Side-chain substitutions in a minibinder against a TetR family regulator

The surface covered by the binder comprises a long helix near the target's N terminus, the end of the following helix, and a turn between two helices farther along the chain. The target is a TetR family transcriptional regulator from Hydrogenobacter thermophilus, possibly a single domain of it. The 65-residue binder meets it through its second and third helices and their connecting loop. All structures and binding effects here are model predictions, and experiments might show otherwise.

Target sequence: MSKKQLGEYTRRSIILTAKRLFVEKGYFNTSMRDIAKEAGVSTGALYHHFKSKEEIASEIYRETVEKIKERLETALRKGKGTKEKITGIIRELLILAEEDRYTMEYALYVKHREILDVPVCSTEPMELLKKFCRKEINKGRIRDIDPELCAVCITAAPVRLMQLKWDGVIKDPLTSYAGSLGECVWRSLSP

Starting binder sequence: MPETVRWGEEQIKIVKNPEIREIIEKLLKHYKKLGGHLLKKGSYKDYKEISPLFIKEVKKQVALD

Predicted complex (target, then binder):
């Protein structure tokens, strides 16, 4: 990359390259020089866009949280009732894991608390889920249960399923499980 | 995108300034490498996102020729 290639493509390629390296090699095992080399940019070009590895990781994290939040919001908006919203949440998480694997691996496997110098705002998607659970519990559409536990019940199985898929234990498309998981979770949470 | 790669190769053939040609050649090489990693891993959304950004950047370089 020449000294004049500091555009939008370059910045985006740095982000995606760093996300891949952090997931595949580990955050602490990846240097700024590793990122520059793999992205095909000079160290100077890299530092033009990002002052540190921590800044890159923070940007990836913010994007990751926003992607998950958008999927949850879509499910909550589209579902006609509580069961459909729960099944939709599961489906959207499985779609994201299948169509944007590096993002979900970054969310699950990179230790954000050890990297970032502020409390991780990963709670924004979980806060959205807890708010949904609290509302449904208060209205009697979900059984009387701790809202945090309710949110865990909705997310734990799809998270574990995506890990098994990535580890090669299961071969079927993740989305083929959405209906069955939605039914299972609903049976555990219905009044 | 095979069509985007082919388009990039045609731009390399058109450009006369060897410094600009070298920049575009490097851009294409890294676009193919990054795209390959994204497709192999199943990060299809990221893959589709980089194609228009790559095209925009190559067009910017051609305009400097």
């Amino acid at each position: 990359m020449s000294k004049k290639q500091l555009g939008e493509y370059t910045r985006r390629s740095i982000i995606l390259t760093a996300k891949r390296l952090f997931v595949e090699k580990g955050y602490f095992n990846t240097s700024m020089r590793d990122i520059a080399k793999e992205a095909g940019v000079s160290t100077g070009a890299l530092y033009h866009h990002f002052k540190s590895k921590e800044e890159i990781a923070s940007e990836i994290y913010r994007e990751t949280v926003e992607k998950i939040k958008e999927r949850l919001e879509t499910a909550l908006r589209k579902g006609k009732g509580t069961k459909e919203k729960i099944t939709g949440i599961i489906r959207e998480l499985l779609i994201l894991a299948e169509e944007d694997r590096y993002t979900m691996e970054y969310a699950l496997y990179v230790k954000h608390r050890e990297i970032l110098d502020v409390p991780v705002c990963s709670t924004e998607p979980m806060e959205l889920l807890k708010k949904f659970c609290r509302k449904e519990i208060n209205k009697g559409r979900i059984r009387d249960i701790d809202p945090e536990l309710c949110a865990v019940c909705i997310t734990a199985a799809p998270v574990r399923l995506m890990q098994l898929k990535w580890d090669g234990v299961i071969k079927d498309p993740l989305t083929s499980y959405a209906g069955s998981l939605g039914e299972c979770v609903w049976r555990s949470l219905s009044p | 995108m095979p069509e985007t790669v082919r388009w990039g190769e045609e731009q390399i053939k058109i450009v006369k300034n060897p410094e600009i040609r070298e920049i575009i050649e490097k851009l294409l090489k890294h676009y193919k490498k990054l795209g390959g990693h994204l497709l192999k891993k199943g990060s299809y959304k990221d893959y589709k996102e980089i194609s228009p950004l790559f095209i925009k950047e190559v067009k910017k370089q051609v305009a400097l020729d």

Each mutant is made from, and compared with, the parent sequence, meaning the best design up to that point. Substitutions always refer to the binder.

The first mutant carries S43N. Ser43, in the binder's loop, hydrogen bonds to the backbone of target Arg101 and Tyr102. When it comes to S43N, predicted binding stays about where it was. Asparagine keeps these bonds and adds packing on target Asp100 and Tyr102, so either small polar side chain seems adequate. The parent is unchanged.

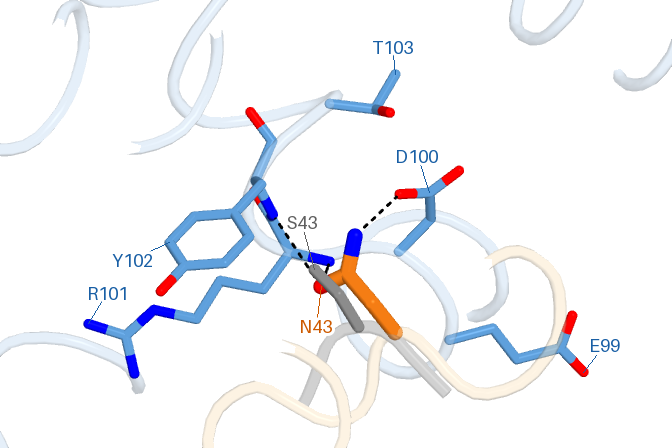
S43N beside target Asp100, Arg101 and Tyr102, with the old side chain in gray, the new one in orange and target residues in blue. Dashes in these pictures mark polar contacts in a single prediction; the discussion ignores those that don't recur across predictions.

F54R and Q61N both lie in the third helix, where Phe54 rests on target Tyr9 and Gln61 has no stable contact. What happens to predicted binding is that it falls sharply, with no reliable pose. Replacing an aromatic neighbor of Tyr9 with a charge is a plausible cause, although Q61N may contribute. Both are discarded.

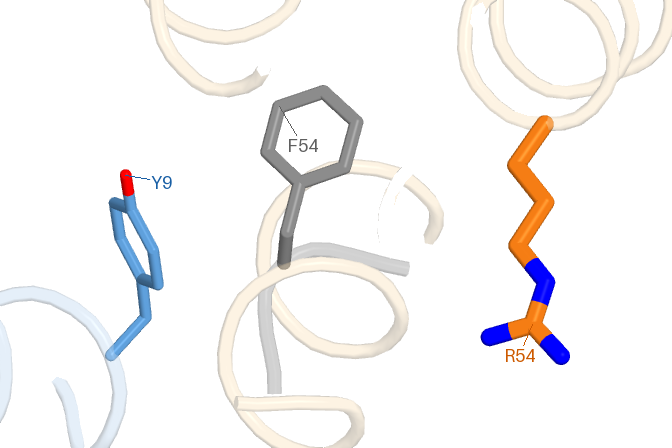
F54R, superimposed on the parent's pose, beside target Tyr9.

L27M and K41G alter the second helix. Leu27 touches target Tyr9, while Lys41 lies against target Arg101 and Tyr102 and forms a salt bridge with Glu105. In their presence, modelled binding appears greatly diminished, and the binder cannot be placed with confidence. Glycine removes side-chain packing and tends to loosen helices, and methionine may fit Tyr9 differently. Neither is kept.

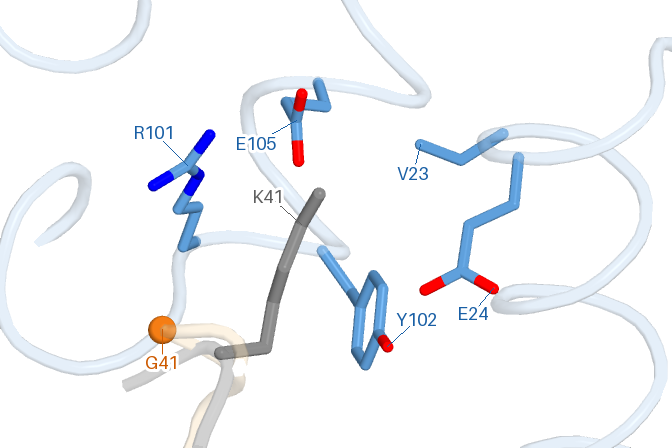
K41G, overlaid on the parent's pose, near target Arg101, Tyr102 and Glu105.

L53D replaces a third-helix leucine that sits against target Glu8, Tyr9 and Arg12. If it is introduced, binding is predicted to weaken drastically. No dependable pose emerges. Aspartate probably fails to cover the tyrosine ring and the aliphatic stems of its neighbors, and it brings a negative charge toward Glu8. Leu53 stays.

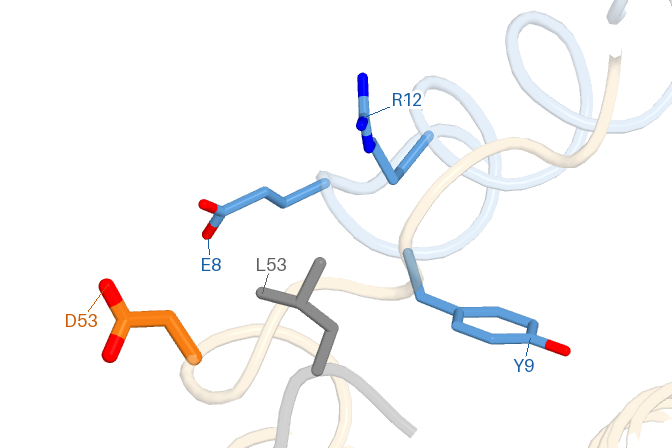
L53D, placed on the parent's pose, with target Glu8, Tyr9 and Arg12.

K41R is paired with G42N. Lys41 contacts target Arg101, Tyr102 and Glu105, whereas Gly42 in the loop only grazes target residues 98 to 101. Once these are introduced, the design becomes neither a tighter nor a weaker binder in the model. Arg41 preserves the lysine's contacts and adds a salt bridge to target Glu24, perhaps offset by its continued proximity to positive Arg101. Asn42 remains peripheral. The parent stands.

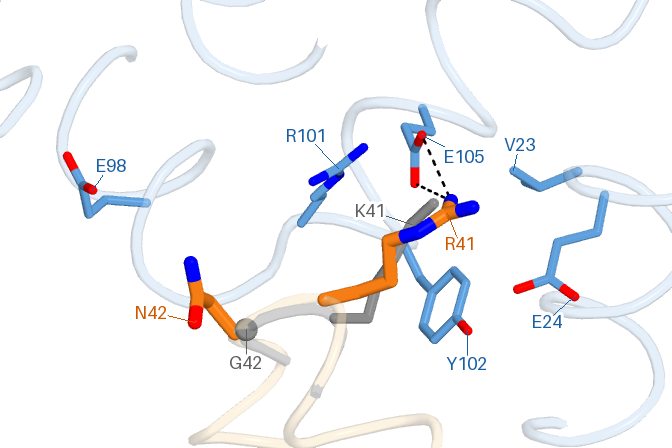
K41R and G42N near target Glu24, Arg101, Tyr102 and Glu105.

L53K and K56R change the leucine over target Glu8, Tyr9 and Arg12 and a lysine paired with Glu8. This mutant is predicted to be far less able to bind, and it lacks a credible pose. K56R conserves charge, so suspicion falls on Lys53, which puts a positive charge on a packing surface beside Arg12. The pair is dropped.

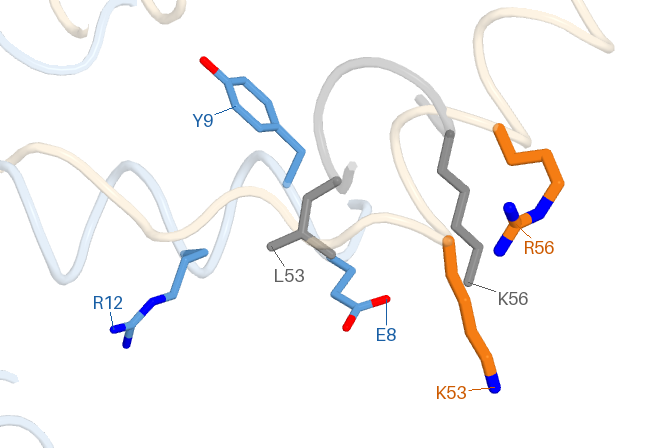
L53K and K56R, superimposed on the parent's pose, with target Glu8, Tyr9 and Arg12.

G35A and K41Y come next. Gly35, in the second helix, has no persistent target contact, and Lys41 bridges to target Glu105. When it comes to this pair, computed binding hardly moves. Tyr41 still packs on target Arg101 and Tyr102, giving up both the salt bridge and the repulsion from Arg101. Binder Gly42 gains a backbone bond to Arg101, and binder Ile50 reaches target Ser13. A long side chain may matter more than charge at position 41. Neither substitution is adopted.

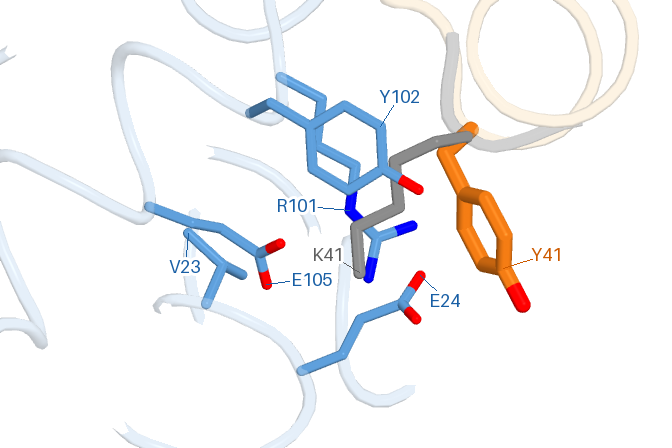
K41Y beside target Arg101, Tyr102 and Glu105.

K40E is combined with S43N. Lys40, late in the second helix, does not steadily touch the target, while Ser43 bonds to the backbone of target Arg101 and Tyr102. What happens to predicted binding is that it goes up. Asn43 keeps those bonds and packs on both residues, Glu40 stays clear of the target, and binder Lys41 loses its bridge to target Glu105. Since S43N alone is neutral, K40E seems to contribute, alone or jointly, though the contacts do not show how. This mutant becomes the parent sequence.

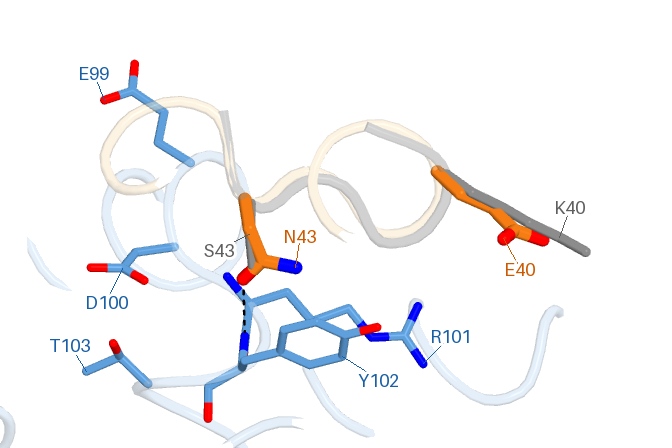
S43N and K40E with target Asp100, Arg101 and Tyr102.

D46L and F54Y modify the third helix. Asp46 forms salt bridges with target Arg12, Lys19 and Lys67, and Phe54 touches target Tyr9. In their presence, predicted binding appears severely diminished. Leu46 packs on target Leu16, Asp100 and Tyr102 but cannot pair with the basic cluster, while Tyr54 retains the Tyr9 contact. The lost salt bridges are the likelier cause. Both are rejected.

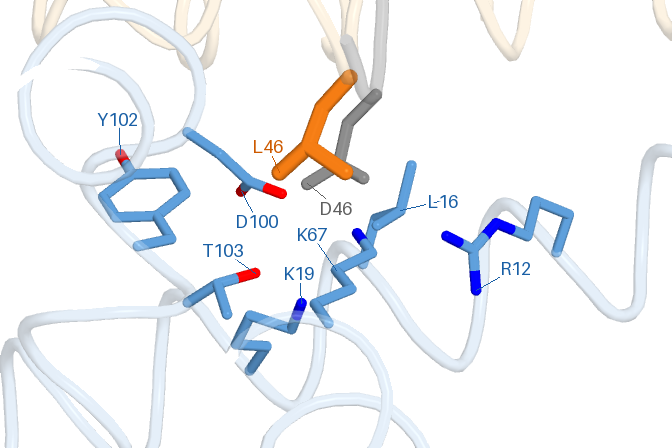
D46L among target Arg12, Leu16, Lys19, Lys67, Asp100 and Tyr102.

N43S and K45D affect the loop and the start of the third helix. Asn43 holds target Arg101 and Tyr102, and Lys45 bonds through its backbone to target Glu99 while lying near positive Arg71. If both are introduced, binding is expected to weaken. Ser43 keeps only the bond to Tyr102. Asp45 pairs with Arg71 but crowds acidic Glu99 and Asp100, which may cancel that benefit. The parent is retained.

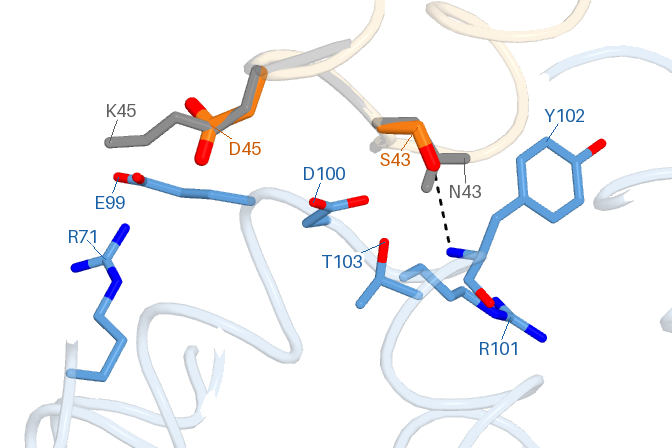
N43S and K45D near target Arg71, Glu99, Asp100, Arg101 and Tyr102.

G35A returns alongside K45L. Gly35 has no steady partner on the target, and Lys45 sits by target Glu99 and Arg71. Once these are introduced, the design becomes a tighter binder in the model. Leu45 keeps the backbone bond, packs on target Glu99 and Asp100, and removes the repulsion from Arg71. Binder Ile50 now meets target Tyr9, Arg12 and Ser13. A neutral side chain may suit these mixed charges, and Ala35 may steady its helix, but neither effect is isolated. Both enter the parent sequence.

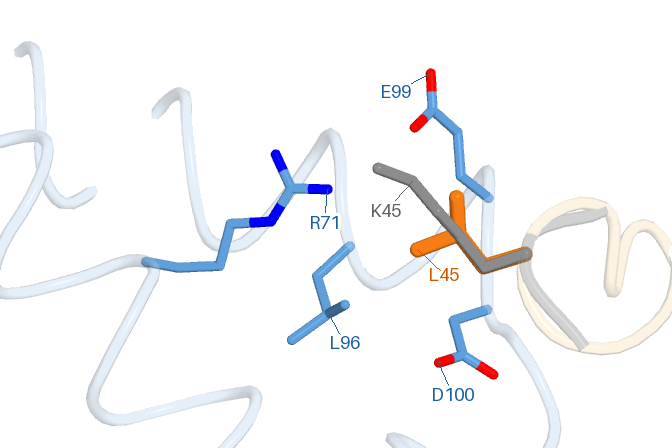
K45L with target Arg71, Leu96, Glu99 and Asp100.

H30N replaces a second-helix histidine that leans on target Ala39 and Gly40. This mutant is predicted to be better able to bind. Asn30 packs against target Tyr9 and hydrogen bonds both to it and to the backbone of Ala39. Elsewhere, binder Gly42 gains a backbone bond to target Arg101, and binder Ile50 leaves target Ser13. The compact amide probably helps by linking separate parts of the target surface. H30N is carried forward.

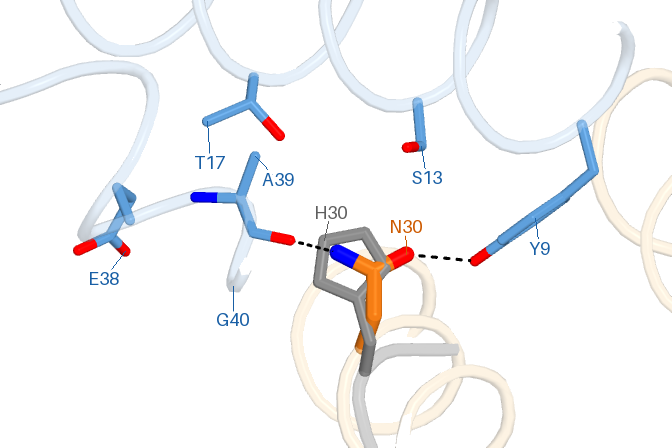
H30N near target Tyr9, Ala39 and Gly40.

L38F and E57D change a leucine against target Tyr102 and a glutamate against target Leu6 and Tyr9. When it comes to this pair, predicted binding gets much worse. Phe38 adds contact with target Leu16, and Asp57 bonds to the backbone of target Gly7, Glu8 and Tyr9. However, binder Asp46 and Ile50 both lose target Arg12, and the Gly42 backbone bond disappears. The new side chains may shift the binder away from more valuable contacts. Neither is kept.

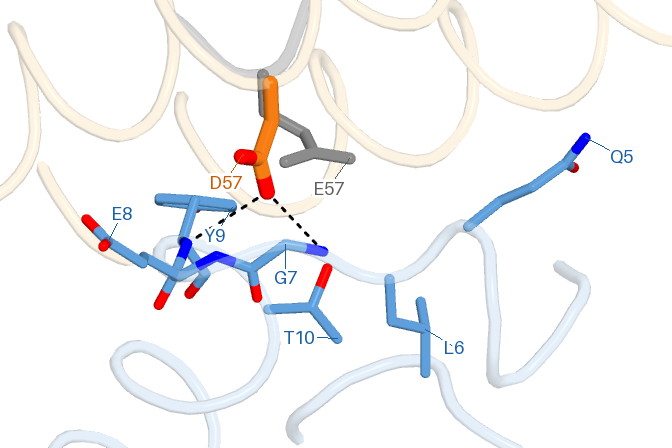
E57D beside target Leu6, Gly7, Glu8 and Tyr9.

R21K and V62A lie in the second and third helices, and neither original residue engages the target consistently. What happens to computed binding is that it stays put. The replacements also remain off the interface, which probably explains the tolerance. The parent does not change.

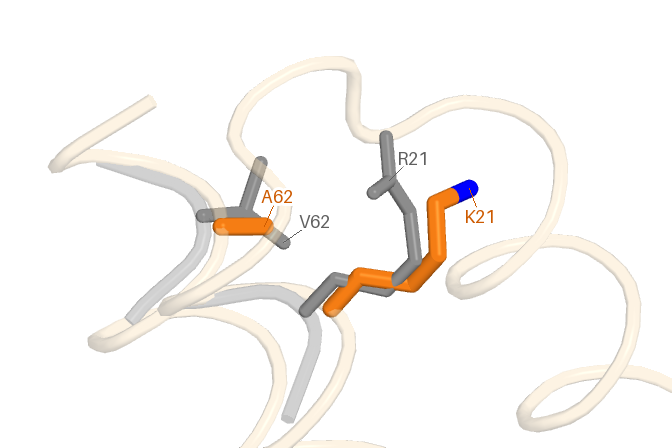
R21K and V62A, with no target residue near enough to be drawn.

Q11E alters a first-helix glutamine with no stable target contact. In its presence, modelled binding appears greatly diminished, and no trustworthy pose is found. The contacts offer no explanation, though an effect on the binder's own fold is conceivable. Gln11 is retained.

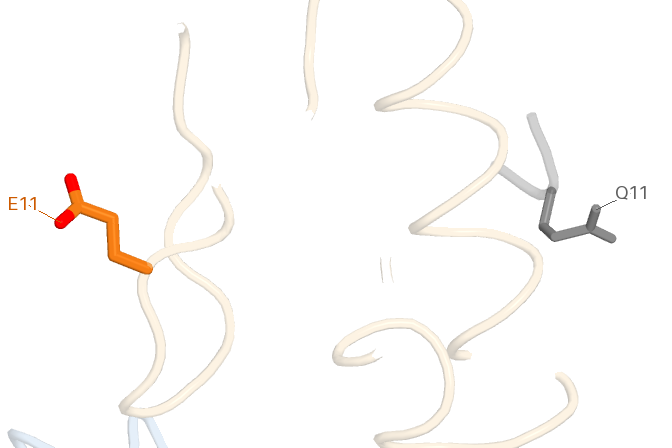
Q11E, overlaid on the parent's pose, with no target residue close enough to show.

H37R accompanies L53Q. His37, in the second helix, rests on target Arg20, and Leu53 covers target Glu8, Tyr9 and Arg12. If both are introduced, binding is predicted to weaken greatly. Arg37 gains a salt bridge to target Glu38 but sets its charge beside Arg20. Gln53 loses Glu8, and the Gly42 backbone bond is again lost. Repulsion and a polar group at position 53 could each be responsible. Both are discarded.

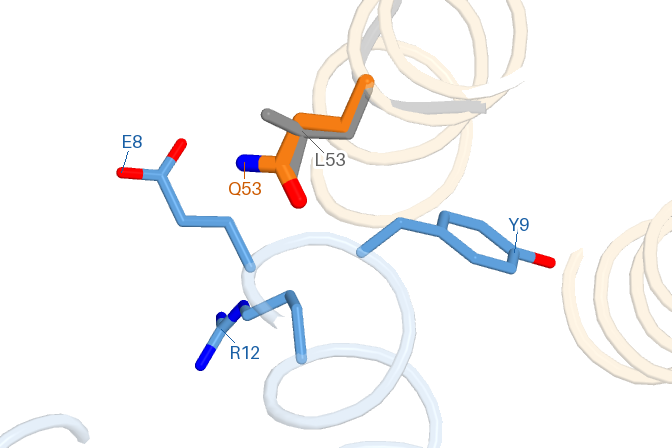
L53Q with target Glu8, Tyr9 and Arg12.

G42K and N43I replace loop residues that bond to the target backbone, Gly42 at Arg101 and Asn43 at Arg101 and Tyr102. Once they are introduced, the design becomes a much weaker binder in the model. Lys42 merely brushes target Glu98, and Ile43 packs on target Asp100 and Tyr102 without hydrogen bonding. Binder Leu38, Lys41 and Tyr44 also lose contacts in this region, suggesting that the loop has come loose. The parent stands.

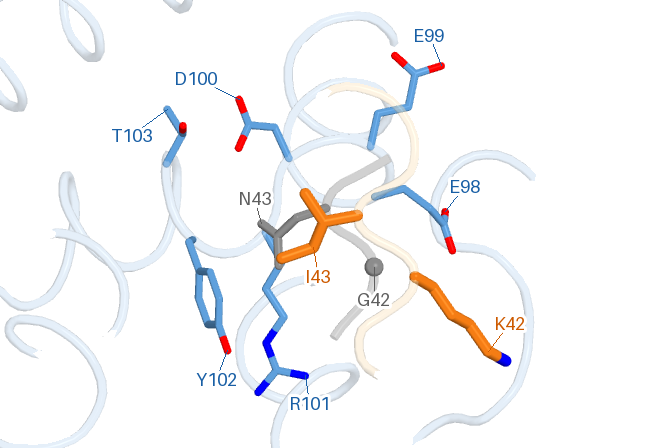
N43I and G42K near target Glu98, Asp100, Arg101 and Tyr102.

G42Q and L53I change the glycine bonded to target Arg101 and the leucine over target Glu8, Tyr9 and Arg12. This mutant is predicted to be less able to bind. Gln42 loses the backbone bond, binder Lys41 no longer packs on Arg101, and Ile53 misses Arg12. Leucine's shape may matter along with its hydrophobicity, though the loop change could share the blame. Neither is adopted.

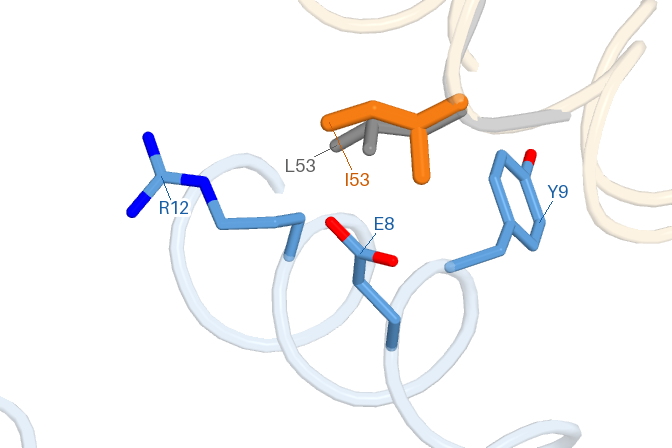
L53I with target Glu8, Tyr9 and Arg12.

The best design carries H30N, G35A, K40E, S43N and K45L. It is predicted to bind far better than the starting sequence, with a confidently modelled interface.

Final binder sequence: MPETVRWGEEQIKIVKNPEIREIIEKLLKNYKKLAGHLLEKGNYLDYKEISPLFIKEVKKQVALD

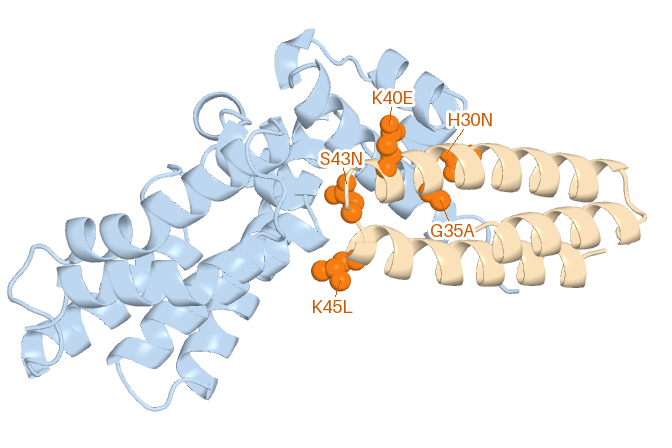
The final complex, with the target in pale blue, the binder in pale orange and side chains that differ from the start as orange spheres.

The predictions favor surrounding target Tyr9 with nonpolar and aromatic side chains at binder positions 27, 31, 50, 53 and 54, with a small amide at position 30 to hydrogen bond to it. Leucine is preferred at position 53, since every mutant replacing it fares worse, although only aspartate is tested alone. Target Arg12, Lys19 and Lys67 appear to call for an acid at binder position 46.

At the target's turn from Glu99 to Tyr102, the predictions favor backbone hydrogen bonds from binder positions 42 to 45, with glycine at 42, a small polar residue such as asparagine at 43, and leucine at 45. Position 41 accepts lysine, arginine or tyrosine in the combinations tried. Ala35 and Glu40 accompany gains without touching the target. The predictions argue against charged or polar replacements at 53 and against Q11E and, less certainly because the substitutions come in pairs, against a charge at 54, long side chains at 42, and new contacts gained at the expense of those with target Arg12 or the backbone of the turn.